Q: The target is human calcium homeostasis endoplasmic reticulum protein (CHERP): ETQLDMNEFDNLLQPIIDTCTKDAISAGKNWMFSNAKSPPHCELMAGHLRNRITADGAHFELRLHLIYLINDVLHHCQRKQARELLAALQKVVVPIYCTSFLAVEEDKQQKIARLLQLWEKNGYFDDSIIQQLQSPALGLG

The starting antibody Fv, numbered sequentially along each chain, is: VH: EVQLVQSGAEVKKPGESLRISCKGSGYTFTSYYIHWVRQAPGQGLEWMGAINPSGGTTGYNQKFKGRVTISADKSISTAYLQWSSLKASDTAMYYCARDFWYGMEDYFDYWGQGTLVTVSS VL: AIQLTQSPSSLSASVGDRVTITCSATERVNYLYWYLQKPGQSPQLLIYYASNRATGVPDRFSGSGSGTDFTLKISRVEAEDVGVYYCQQWYDYPLTFGQGTKVEIK

A: Every structure and outcome here comes from computational prediction, not from measurement.

Q: How does heavy-chain E105Y + light-chain Y91Q fare?

A: This mutant scores below the starting sequence, which remains the parent. Originally, heavy-chain E105 forms a salt bridge with target R114, and light-chain Y91 rests against target H75 and R79. Losing either the charge or the ring could matter, but the mutant cannot be placed reliably on the target, and the two effects cannot be separated.

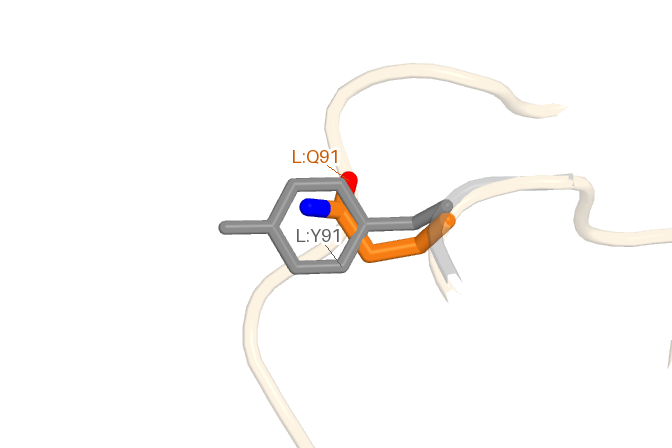
Light-chain Y91Q is shown with the old binder laid onto the new pose, old side chain gray and new orange, with no target residue (otherwise blue) near enough to draw. Each close-up shows one of several predicted models, with close polar atoms joined by dashes; a bond that most other predictions lack is treated as absent in the text.

Q: What about heavy-chain W101G + light-chain R28Q?

A: The pair is predicted to be damaging and is dropped. In the parent sequence, heavy-chain W101 covers target C20, T21, K22 and I25, while light-chain R28 hydrogen-bonds to the backbone of target K121. The mutant's binding geometry is uncertain. Removing the broad indole ring is a plausible cost, though neither substitution is assessed alone.

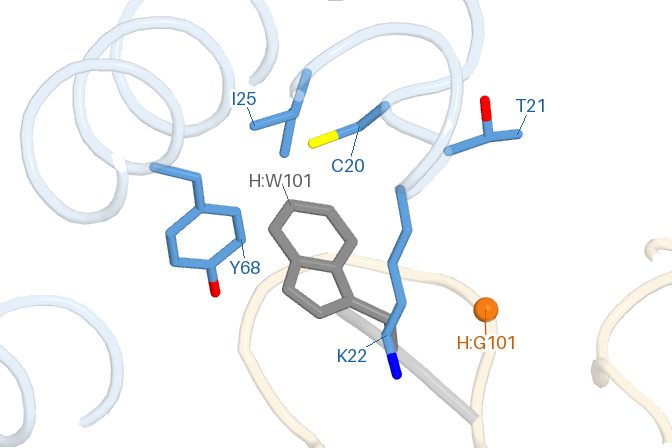
Heavy-chain W101G is shown with target C20, T21, K22, I25 and Y68.

Q: And light-chain R28Q+Y91H?

A: It scores far above the parent sequence and replaces it. Light-chain Q28 hydrogen-bonds to the target backbone at N122 instead of K121. Light-chain H91 keeps the packing against target H75 and R79 and adds a backbone hydrogen bond with H75. Nearby, light-chain N30 gains packing against target H75 and hydrogen bonds to H75 and Y124. The smaller side chains may let both loops settle into a fuller polar network, but the credit belongs to the pair.

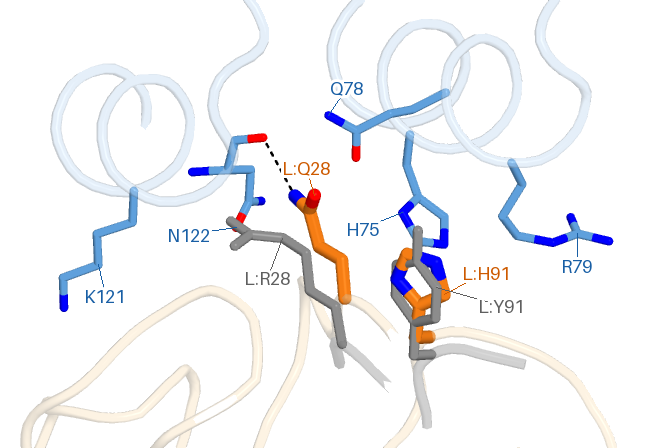
Light-chain R28Q+Y91H is shown with target H75, Q78, R79, K121 and N122.

Q: What does heavy-chain Y102M do?

A: It is predicted to be damaging, so tyrosine stays. The tyrosine hydrogen-bonds to target H65 and lies against Y68, whereas methionine only grazes Y68. Other contacts go too: heavy-chain M104 with target R114, light-chain Q28 with target N122, and light-chain Y49 with target L118. New packing between heavy-chain E105 and target R114 apparently does not compensate.

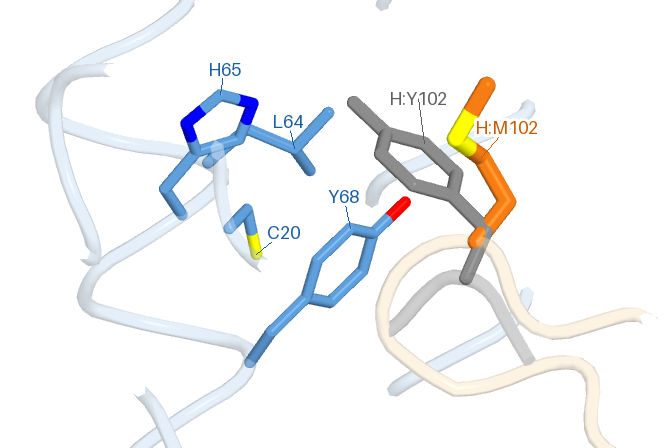
Heavy-chain Y102M is shown with target C20, L64, H65 and Y68.

Q: How does light-chain Q28K compare?

A: It scores far below the parent sequence. Glutamine bonds to the backbone of target N122, while lysine yields no dependable model of the complex. A positive charge may be unwelcome near target R79 and K121, although the starting arginine is accommodated here, so charge is at most a partial explanation.

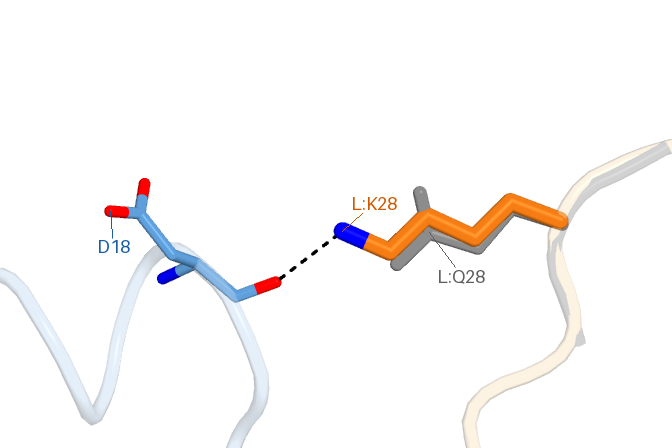
Light-chain Q28K is shown with target D18, the old binder laid onto the new pose.

Q: And light-chain S51Q?

A: This substitution is predicted to be severely damaging. Serine hydrogen-bonds to target K121. Glutamine is also polar but may be too long for that spacing, a guess that the mutant's uncertain placement cannot confirm.

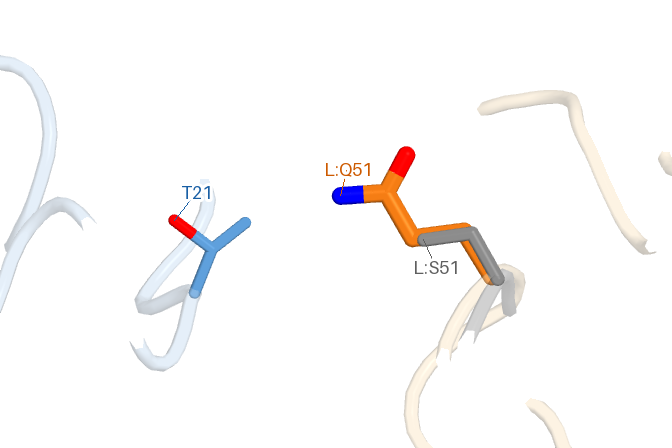
Light-chain S51Q is shown with target T21, the old binder laid onto the new pose.

Q: What happens with heavy-chain E105D?

A: The mutant scores far below the parent sequence, so glutamate and its salt bridge to target R114 stay. Aspartate has the same charge but is one methylene shorter, which suggests that reach matters. There is no trustworthy mutant structure to check this against.

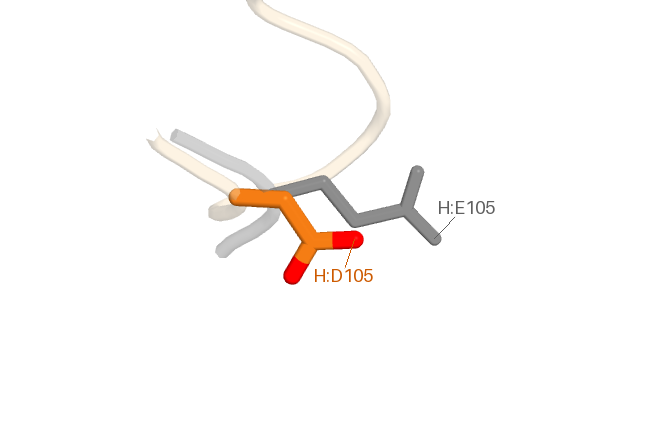
Heavy-chain E105D is shown with the old binder laid onto the new pose and no target residue within drawing distance.

Q: What about heavy-chain Y102E?

A: It is predicted to be advantageous and enters the parent sequence. Glutamate gives up tyrosine's hydrogen bond to target H65 and only brushes Y68, much as methionine does, so the contacts do not explain the gain. An acid may simply suit the positively charged target surface nearby.

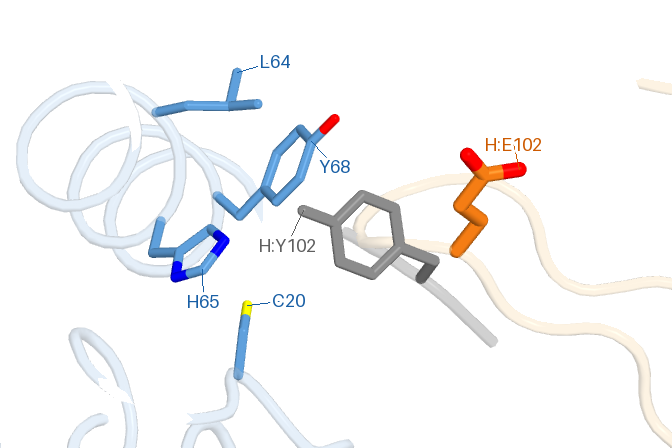
Heavy-chain Y102E is shown with target C20, L64, H65 and Y68.

Q: And next door, heavy-chain G103L?

A: Leucine is predicted to be highly damaging and is not kept. Glycine makes only glancing contact with target Y68, yet the mutant has no well-defined position on the target. The loop may need glycine's backbone freedom, or may lack room for a branched side chain.

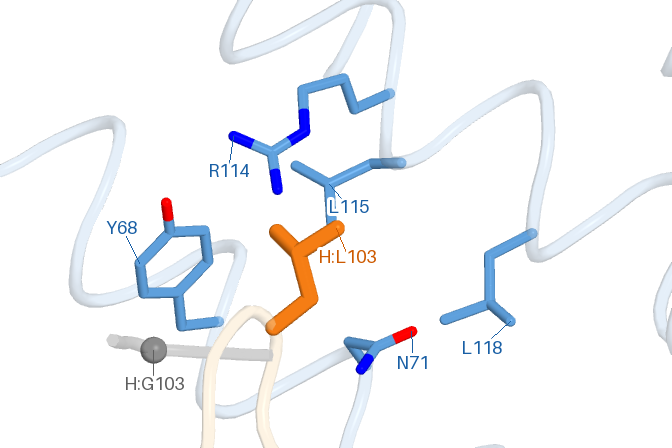
Heavy-chain G103L is shown with target Y68, N71, R114, L115 and L118.

Q: How does heavy-chain M104F fare?

A: It scores far above the parent sequence and is carried forward. Methionine sits against target Y68, R114, L115 and L118. Phenylalanine keeps these partners and adds target K111, which now also forms a salt bridge with heavy-chain E102. The rigid ring probably fills this helical patch better, since leucines, a tyrosine and the hydrocarbon stems of basic side chains offer a largely nonpolar surface.

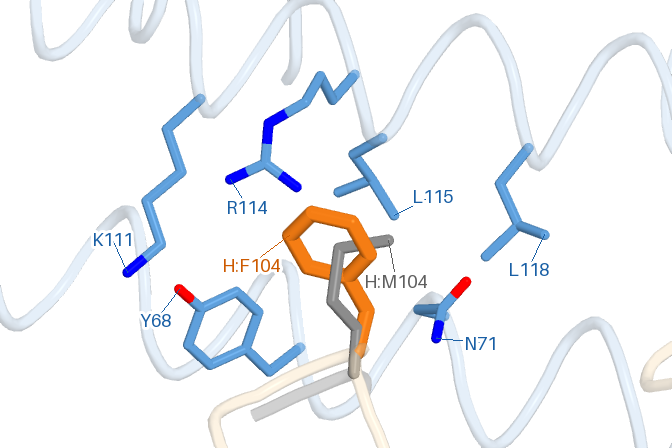
Heavy-chain M104F is shown with target Y68, N71, K111, R114, L115 and L118.

Q: What does heavy-chain E105Q do?

A: It is predicted to be damaging. Glutamine has glutamate's length without its charge, and the salt bridge to target R114 fades to a marginal contact. The bridge from heavy-chain E102 to target K111 also disappears, and heavy-chain W101 trades packing against target C20 and T21 for a hydrogen bond to the C20 backbone. Taken with the aspartate mutant, this suggests that the position needs both charge and length.

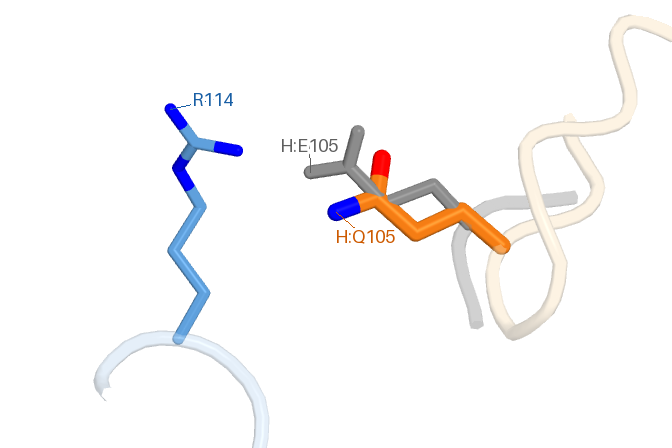
Heavy-chain E105Q is shown with target R114.

Q: And heavy-chain D106E?

A: This mutant scores above the parent sequence and takes its place. Both acids form a salt bridge with target K22. Elsewhere, light-chain Y31 gains a hydrogen bond to target N122, while light-chain N30 loses its packing against target H75. The longer acid may preserve the bridge while allowing a small shift in the antibody's seating.

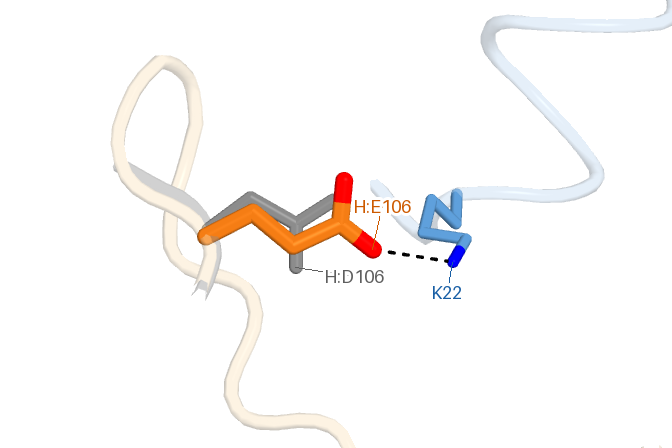
Heavy-chain D106E is shown with target K22.

Q: What about light-chain Q28S?

A: It is predicted to be tolerated, scoring about level with the parent sequence, which stays unchanged. Glutamine at this stage hydrogen-bonds to target Q78, whereas serine has no persistent partner. That bond therefore seems to contribute little.

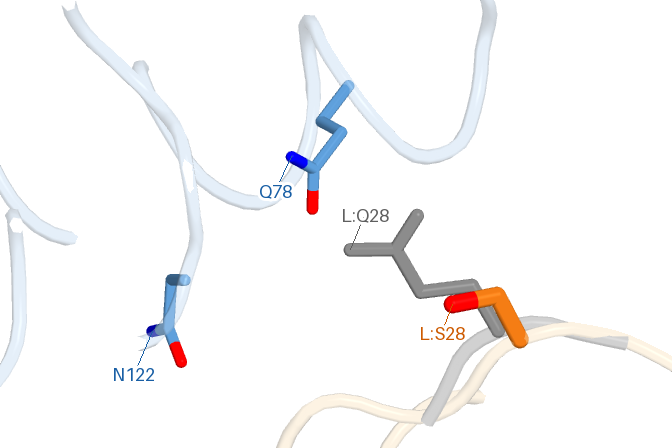
Light-chain Q28S is shown with target Q78 and N122.

Q: How does light-chain Y31L compare?

A: It scores below the parent sequence, so tyrosine is retained. Its ring lies against target H75 and L118, and it hydrogen-bonds to target N122. Leucine loses that bond and only skims the other two residues, suggesting that hydrophobicity alone is not enough here.

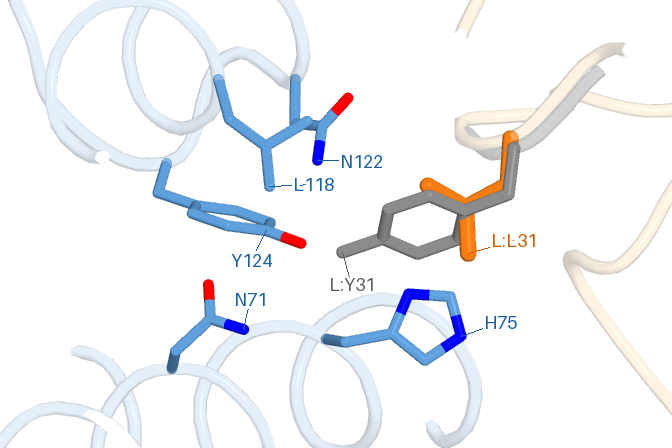
Light-chain Y31L is shown with target N71, H75, L118, N122 and Y124.

Q: Which sequence ranks highest overall?

A: The one carrying heavy-chain Y102E+M104F+D106E and light-chain R28Q+Y91H. It scores far above the start and has a confidently predicted interface: VH: EVQLVQSGAEVKKPGESLRISCKGSGYTFTSYYIHWVRQAPGQGLEWMGAINPSGGTTGYNQKFKGRVTISADKSISTAYLQWSSLKASDTAMYYCARDFWEGFEEYFDYWGQGTLVTVSS VL: AIQLTQSPSSLSASVGDRVTITCSATEQVNYLYWYLQKPGQSPQLLIYYASNRATGVPDRFSGSGSGTDFTLKISRVEAEDVGVYYCQQWHDYPLTFGQGTKVEIK

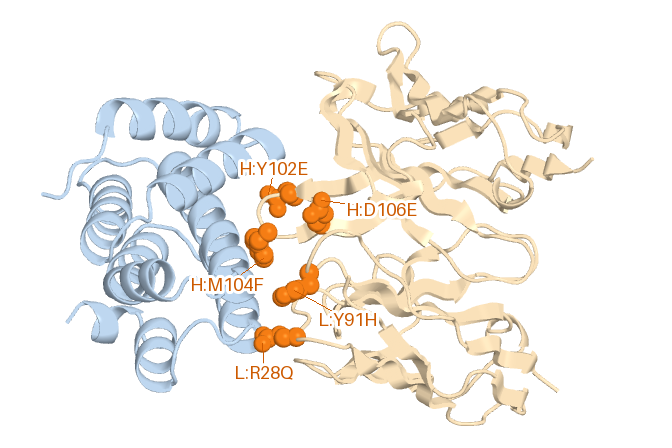
The final complex is shown with the target pale blue, the binder pale orange and side chains that differ from the start as orange spheres.

Q: What does this target want from a binder?

A: The predictions favor aromatic packing flanked by acids. On the heavy chain, F104 fills the patch around target Y68, L115 and L118, and W101 covers target C20 to K22 and I25. Heavy-chain D99 and E106 pair with target K22, E102 with target K111, and E105 with target R114. Heavy-chain Y33 and N52, never varied, hydrogen-bond to target D23.

On the light chain, they favor rings and hydrogen bonding: Y31 against target H75, L118 and N122, H91 against target H75 and R79, and N30 bonded to target H75, Q78 and Y124. Light-chain Y49 adds packing against target L118, and light-chain D92 pairs with target R79. Light-chain position 28 accepts neutral glutamine or serine.

They disfavor shortening or neutralizing heavy-chain E105, methionine at heavy-chain 102 and leucine at 103, along with light-chain lysine at 28, leucine at 31 and glutamine at 51.